# Side-chain replacements in a minibinder against 7,8-dihydroneopterin aldolase

Target, a bacterial 7,8-dihydroneopterin aldolase: MDKIIVKGLRVFAYHGVNAEEKRDGQHFIIDLTASVDLSAACASDSIDDTVSYAKIMKTAIRVMTEQSYDLLERVAQRVAEQIFQEYPAVVELEVLLMKPEAPIQAEFEYTAVSITRKRSDFD

Starting binder, 67 residues: VSDEEFAEFLADFDEEELERLLHNAKRWYERYAARGDPENAEFYERFAKNIKRRLEEVRAEKARRRR

The two are predicted to dock like this:
């Protein structure tokens, strides 16, 4: 199935279980892969026949910043829920939510959660 | 990214959302400036300037509607 991809979306937010995370916040990086049938838009060249990646980015930013959560799993789920609610054409969404600044005494680029949700998962 | 493209992106955010977005842009600017990444730092500097401009517009609109 065709896909709309947002890669490397940068958000600063206050998610986490630790008091320091809730107080100070940290940098998050988000990849979103939305499965959408793009055949109509490919034929018509009409923005009305597709799902805007800019709008998907805005929805993710709003979810990430308007409220904080303890678990990244919960945050990723909320992003998926809101995208399905706002964009009926999206049938599957993969969310990769990365914490490059996780307070772990090791060398790494990030820790992350990845979820995949289908629209049918919310019936 | 042109100023016009930034304006289009920012058009449907409300005042509270723009304030959070400005905070976000400043934190990413600081990170890229600290890491010596001038291209990304410049992007976020411009993004923050455009957010501030939009905030001024939204605040002015709200002031005109009040008594």
């Amino acid at each position: 199935m065709d896909k709309i991809i947002v890669k490397g979306l940068r958000v600063f937010a206050y998610h986490g279980v630790n008091a320091e995370e809730k107080r100070d916040g940290q940098h998050f990086i988000i990849d979103l892969t939305a499965s959408v049938d793009l055949s109509a838009a490919c034929a018509s060249d009409s923005i009305d026949d597709t799902v805007s990646y800019a709008k998907i980015m805005k929805t993710a930013i709003r979810v990430m910043t308007e409220q904080s959560y303890d678990l990244l799993e919960r945050v990723a789920q909320r992003v998926a829920e809101q995208i399905f609610q706002e964009y009926p054409a999206v049938v599957e969404l993969e969310v990769l939510l990365m914490k490059p600044e996780a307070p772990i005494q090791a060398e790494f680029e990030y820790t992350a959660v990845s979820i995949t949700r289908k629209r049918s998962d919310f019936d | 990214v042109s100023d016009e493209e930034f304006a289009e992106f920012l058009a449907d955010f409300d005042e509270e959302e723009l304030e959070r977005l400005l905070h976000n842009a400043k934190r990413w600017y600081e990170r890229y400036a600290a890491r010596g990444d001038p291209e990304n730092a410049e992007f976020y500097e411009r993004f923050a300037k455009n957010i501030k401009r939009r905030l001024e517009e939204v605040r002015a609109e709200k002031a005109r509607r009040r008594r």

The target site spans strand residues Arg10 to Phe12 and His27 to Ile29, a helical stretch including Lys58, Ile61 and Arg62, and loop residues such as Tyr14 and Glu101. The binder's second helix reaches across the strands, while its first helix and the following loop meet the target helix.

All structures and binding changes here are computational predictions, not experimental observations. Each candidate makes one replacement in the incumbent, the best design so far.

## 1. Arg31 to Tyr

Replacing Arg31 with Tyr in the binder's second helix is predicted to be helpful. Arginine lies against target His27 and Glu101 and forms a salt bridge with the latter. Tyrosine touches the same residues without the bridge, suggesting that a flat ring suits this surface. The candidate becomes the incumbent.

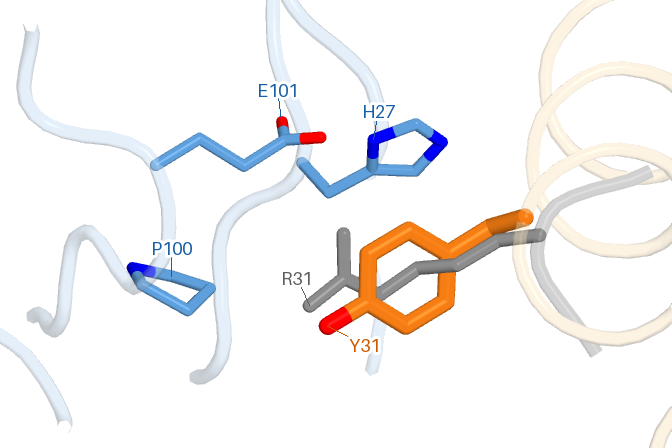
Arg31 to Tyr near target His27, Pro100 and Glu101, with the old side chain gray, the new one orange and target residues blue. Each close-up shows one of several predicted models, with close polar atoms joined by dashes; the text counts only contacts that most of the models share.

## 2. Tyr44 to Arg

With Tyr44 changed to Arg, the binder is less likely to bind, by the model. This third-helix tyrosine rests against target Arg10. Arginine instead brings a positive charge close to it, probably causing repulsion. Tyr44 stays.

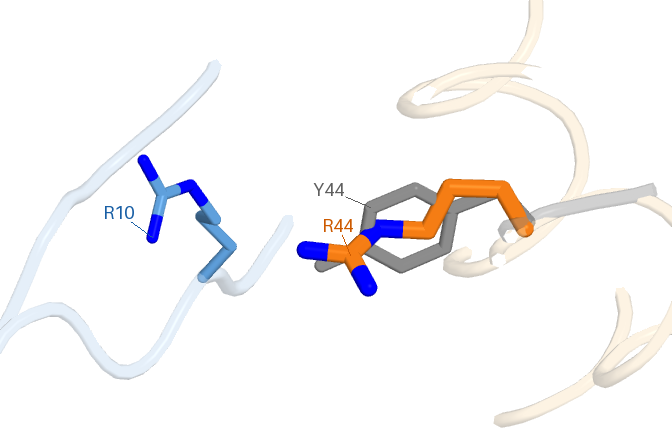
Tyr44 to Arg beside target Arg10.

## 3. Asp12 to Gln

Asp12 to Gln, in the binder's loop, gives a large predicted loss. Aspartate forms salt bridges with target Lys58 and Arg62, plus a backbone hydrogen bond to Arg62. Neutral glutamine cannot form such bridges, but the candidate has no reliable placement, so the cause is uncertain.

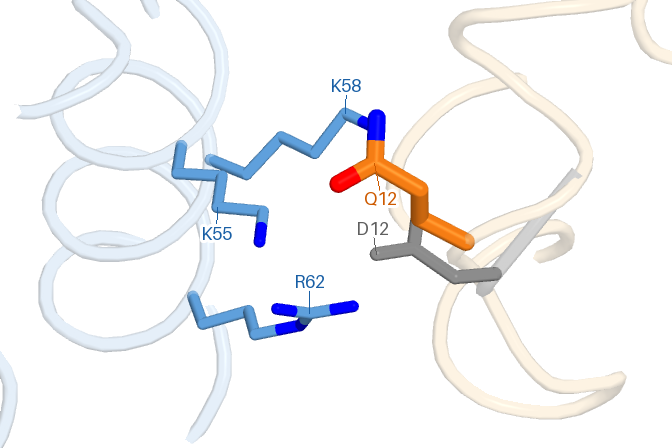
Asp12 to Gln, overlaid on the incumbent's pose, with target Lys55, Lys58 and Arg62.

## 4. Trp28 to Glu

Changing Trp28 to Glu is predicted to be very harmful. The second-helix tryptophan covers target Arg10, Val11 and His27, and no dependable complex emerges without it. A smaller, charged side chain presumably cannot substitute for the broad ring, even with Arg10 nearby.

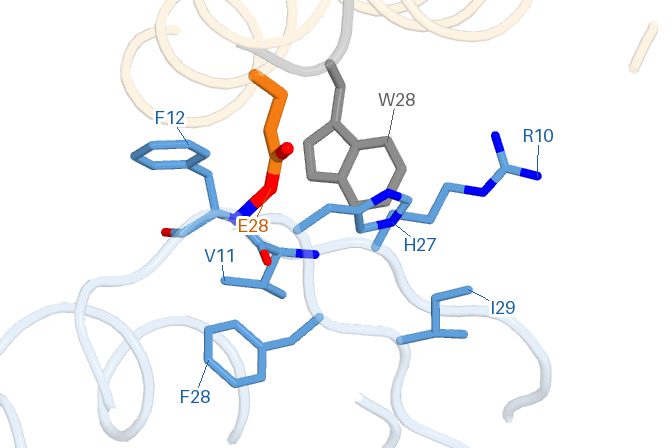
Trp28 to Glu with target Arg10, Val11, Phe12, His27, Phe28 and Ile29.

## 5. Tyr44 to Asp

Tyr44 to Asp is predicted to be harmless, though no improvement. Ring packing on target Arg10 gives way to a salt bridge, and binder Trp28 gains a hydrogen bond to the target's Val11 backbone. Arg10 apparently accepts either a ring or an opposite charge. The incumbent keeps Tyr44.

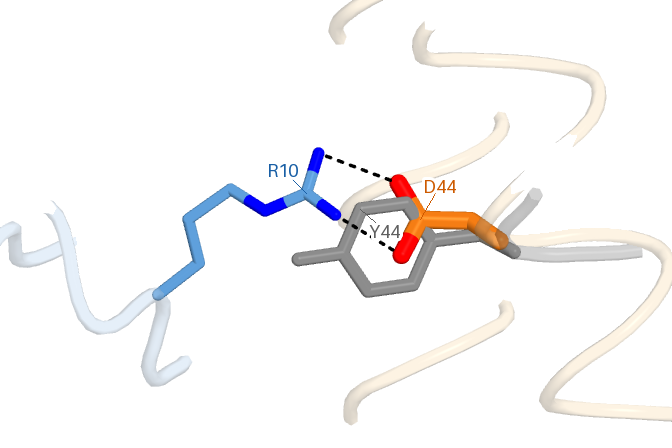
Tyr44 to Asp beside target Arg10.

## 6. Arg27 to Phe

Swapping Arg27 for Phe makes the design far less likely to bind, by the model. This second-helix arginine lies on target Phe12, hydrogen-bonds to the Asp24 backbone and makes a backbone hydrogen bond with His27. The candidate cannot be placed with confidence, perhaps because a rigid ring fits poorly where a flexible chain lay.

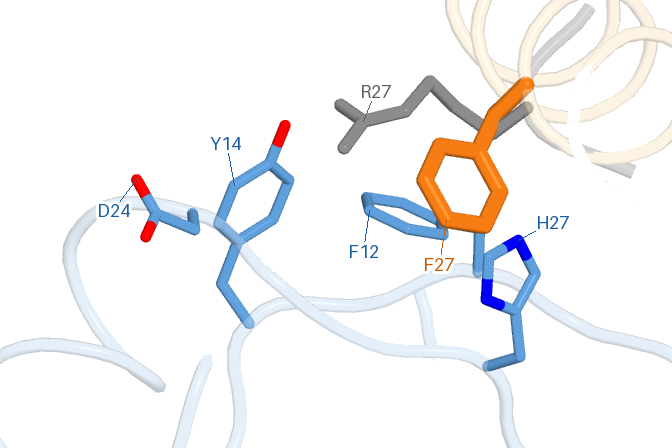
Arg27 to Phe, overlaid on the incumbent's pose, with target Phe12, Tyr14, Asp24 and His27.

## 7. Phe9 to Tyr

Phe9 to Tyr, in the first helix, brings a predicted loss. Phenylalanine leans on target Lys58 and makes a backbone hydrogen bond to it, whereas tyrosine only grazes Ala54 and Ile61. Binder Asp12 trades its Lys58 salt bridge for a backbone hydrogen bond, Glu17 pairs with Lys58, and Phe13 and Glu17 stop packing against target Arg62. The added hydroxyl seems to unsettle this region.

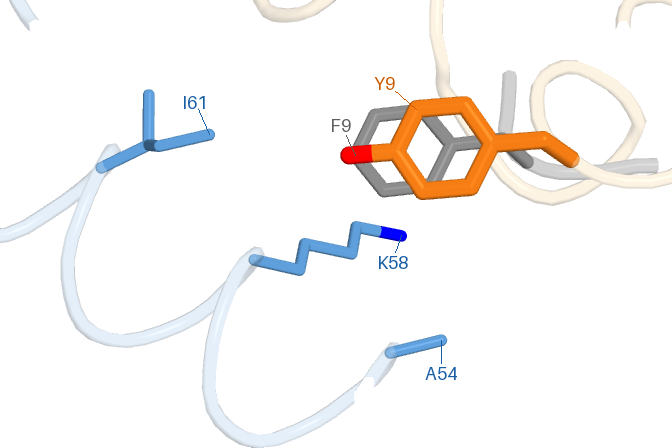
Phe9 to Tyr with target Ala54, Lys58 and Ile61.

## 8. Arg27 to Gln

Replacing Arg27 with Gln leaves predicted binding about the same. Glutamine preserves the contact with target Phe12 and the backbone hydrogen bond to His27, but loses the bond to Asp24; binder His23 now also touches Phe12. Positive charge thus appears dispensable here. Arg27 is retained.

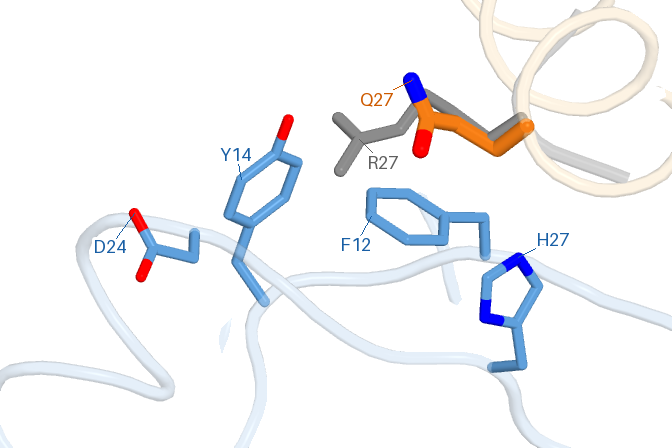
Arg27 to Gln with target Phe12, Tyr14, Asp24 and His27.

## 9. Phe9 to Asn

A change from Phe9 to Asn produces a large predicted loss. The ring that rests on target Lys58 is gone, and no credible binding arrangement is found. Together with the tyrosine result, this suggests a preference for a fully nonpolar side chain.

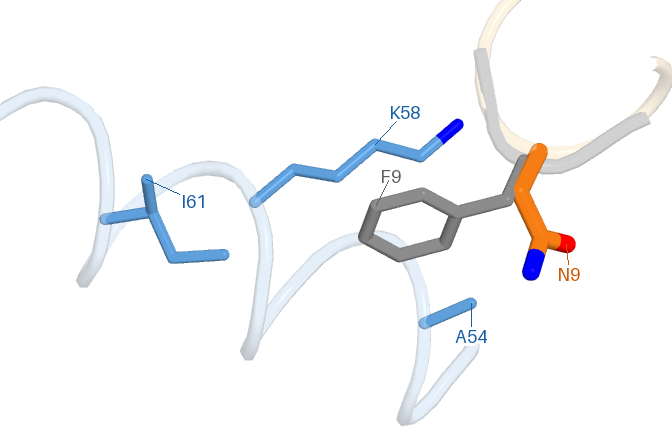
Phe9 to Asn, overlaid on the incumbent's pose, with target Ala54, Lys58 and Ile61.

## 10. Asp12 to Ile

Asp12 to Ile is predicted to be harmless, without offering a gain. The salt bridges give way to packing on target Ala54, Lys55 and Lys58 and a backbone hydrogen bond to Lys58. Binder Phe9 shifts from Lys58 to Ala54 and Met57, Glu17 pairs with Lys58, and Phe13 leaves Arg62. This rearrangement may compensate for the missing charge. Asp12 stays.

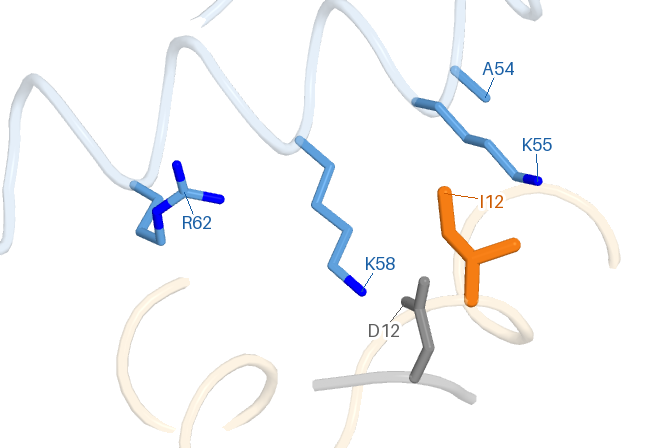
Asp12 to Ile with target Ala54, Lys55, Lys58 and Arg62.

## 11. Arg27 to Tyr

Substituting Tyr for Arg27 is predicted to be severely harmful. Arginine's contacts with target Phe12, Asp24 and His27 have no trustworthy counterpart in the candidate. Since phenylalanine fares similarly and glutamine is tolerated, the ring is a likelier problem than the lost charge.

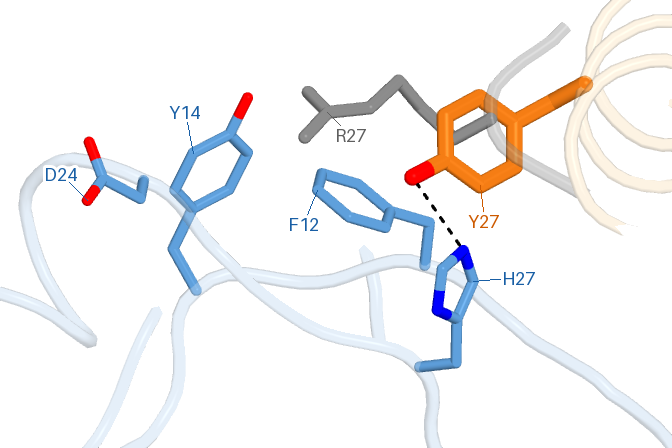
Arg27 to Tyr, overlaid on the incumbent's pose, with target Phe12, Tyr14, Asp24 and His27.

## 12. Asn24 to Trp

With Asn24 replaced by Trp, the design is much less likely to bind, by the model. This second-helix asparagine touches target Val11 and hydrogen-bonds to the Phe12 backbone. The candidate's position is left unresolved; tryptophan is probably too bulky so close to the strand.

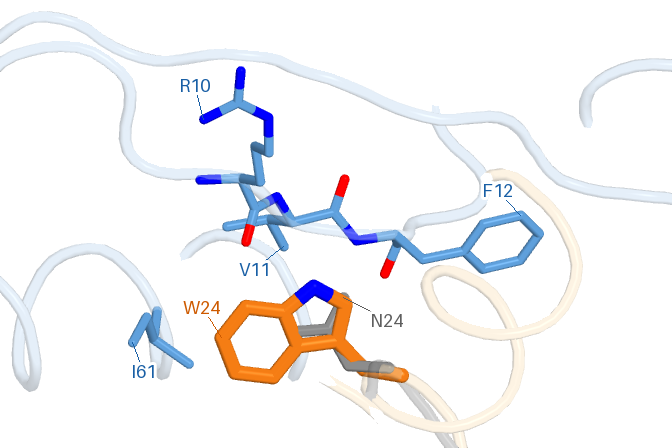
Asn24 to Trp with target Arg10, Val11, Phe12 and Ile61.

## 13. Tyr32 to Phe

Tyr32 to Phe, in the second helix, yields a predicted gain. Tyrosine both lies against target Arg10 and hydrogen-bonds to it. Phenylalanine keeps the packing, while binder Asn40 picks up a hydrogen bond to Arg10. The ring appears to matter more than its hydroxyl. This candidate, carrying Tyr31 and Phe32, becomes the incumbent.

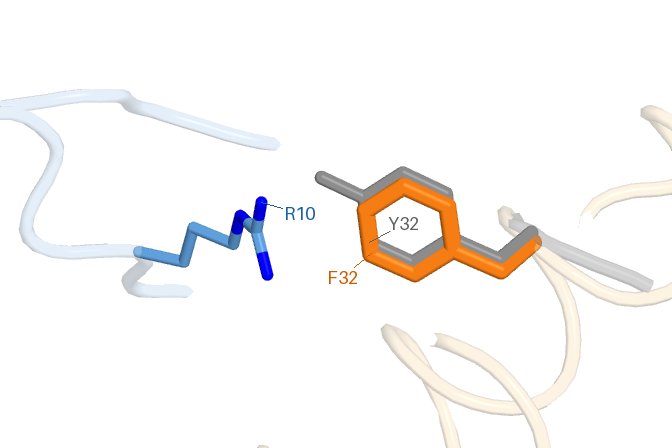
Tyr32 to Phe beside target Arg10.

## 14. Arg27 to Gly

Changing Arg27 to Gly causes a large predicted loss. The side chain lying on target Phe12 disappears, and no convincing complex results. Backbone hydrogen bonding to His27 remains chemically possible, so lost packing or glycine's tendency to weaken helices may be responsible.

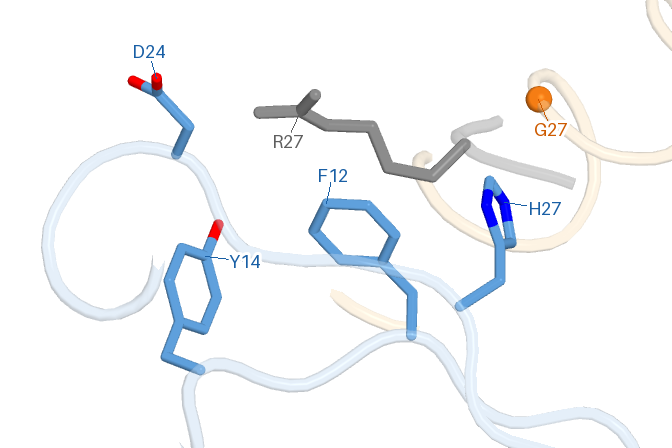
Arg27 to Gly, overlaid on the incumbent's pose, with target Phe12, Tyr14, Asp24 and His27.

## 15. Asp12 to Asn

Asp12 to Asn is predicted to be very harmful. Asparagine resembles aspartate in shape but cannot form salt bridges with target Lys58 and Arg62, and the candidate's placement is unreliable. Uncharged isoleucine is tolerated, so the amides may fall short by supplying neither the charge nor a nonpolar alternative.

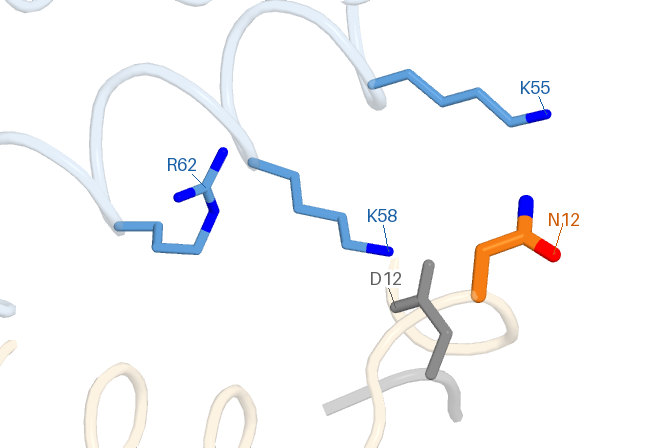
Asp12 to Asn, overlaid on the incumbent's pose, with target Lys55, Lys58 and Arg62.

## 16. Tyr31 to Arg

Returning Tyr31 to Arg gives a predicted loss. Tyrosine touches target His27 and Glu101. Arginine keeps the His27 contact and forms a salt bridge with Glu101, but binder Arg35 loses its own bridge to that residue. The arginines may compete for the same partner. Tyr31 stays.

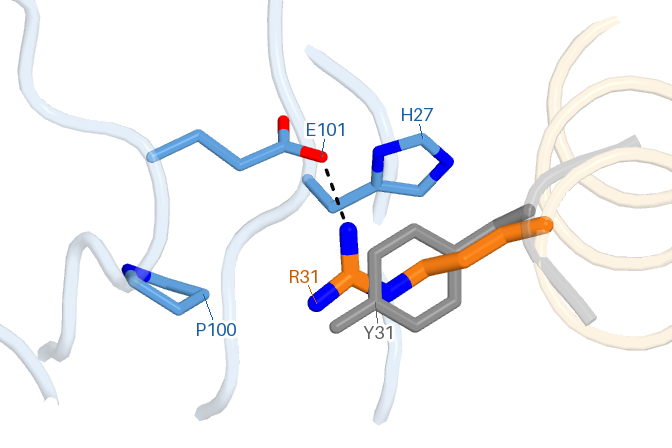
Tyr31 to Arg with target His27, Pro100 and Glu101.

## 17. Asn24 to Ser

Replacing Asn24 with Ser makes the design more likely to bind, by the model. Serine keeps the packing on target Phe12 and the hydrogen bond to its backbone, but no longer touches Val11. Binder Arg20 gains a hydrogen bond to the target's Thr65 backbone and Trp28 reaches Ile29, while Asn40 releases Arg10. A smaller side chain may let the helix settle better. The candidate becomes the incumbent.

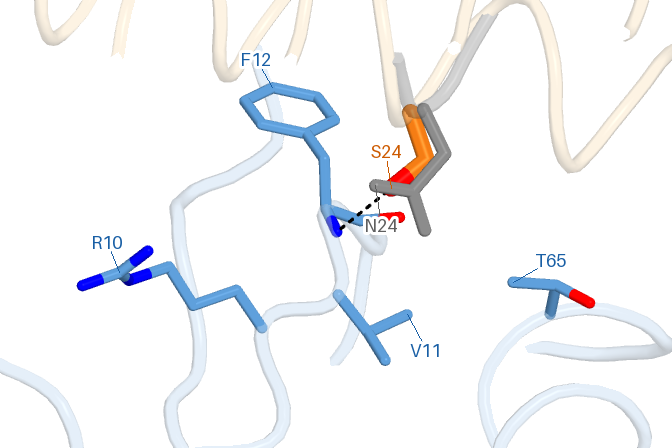
Asn24 to Ser with target Arg10, Val11, Phe12 and Thr65.

## The final design

The best design combines Ser24, Tyr31 and Phe32. It has a confidently modelled interface and is far more likely to bind than the starting design, by the model.

Final sequence: VSDEEFAEFLADFDEEELERLLHSAKRWYEYFAARGDPENAEFYERFAKNIKRRLEEVRAEKARRRR

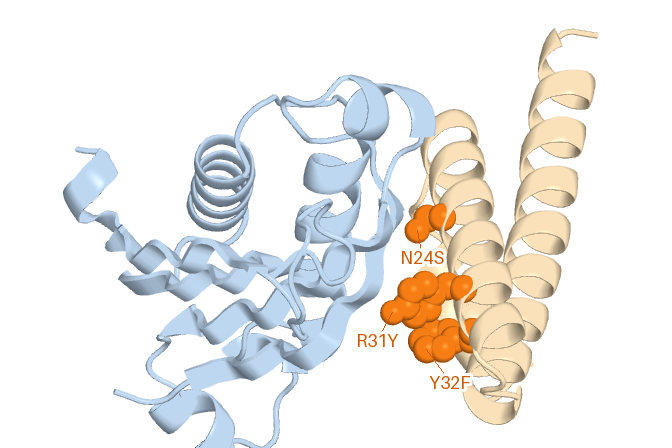
The final complex, with the target pale blue, the binder pale orange and side chains that differ from the start as orange spheres.

## What the target wants from a binder

Along the target's strands, the predictions favor aromatic packing: binder Trp28 across Arg10, Val11, His27 and Ile29, Tyr31 against His27, and Phe32 against Arg10. Binder Arg35 supplies the charge partner for target Glu101. Beside target Phe12, they favor a small hydrogen-bonding residue at binder position 24 and a flexible polar chain, Arg or Gln, at 27. Position 44, facing target Arg10, accepts Tyr or Asp.

At the target helix, they favor nonpolar binder Phe9 against Lys58 and Ile61, with Asp12 pairing with Lys58 and Arg62; Ile12 is a comparable alternative.

The predictions disfavor Tyr or Asn at binder position 9, neutral amides at 12, a bulky ring at 24, Phe, Tyr or Gly at 27, Glu at 28, and Arg at 31 or 44.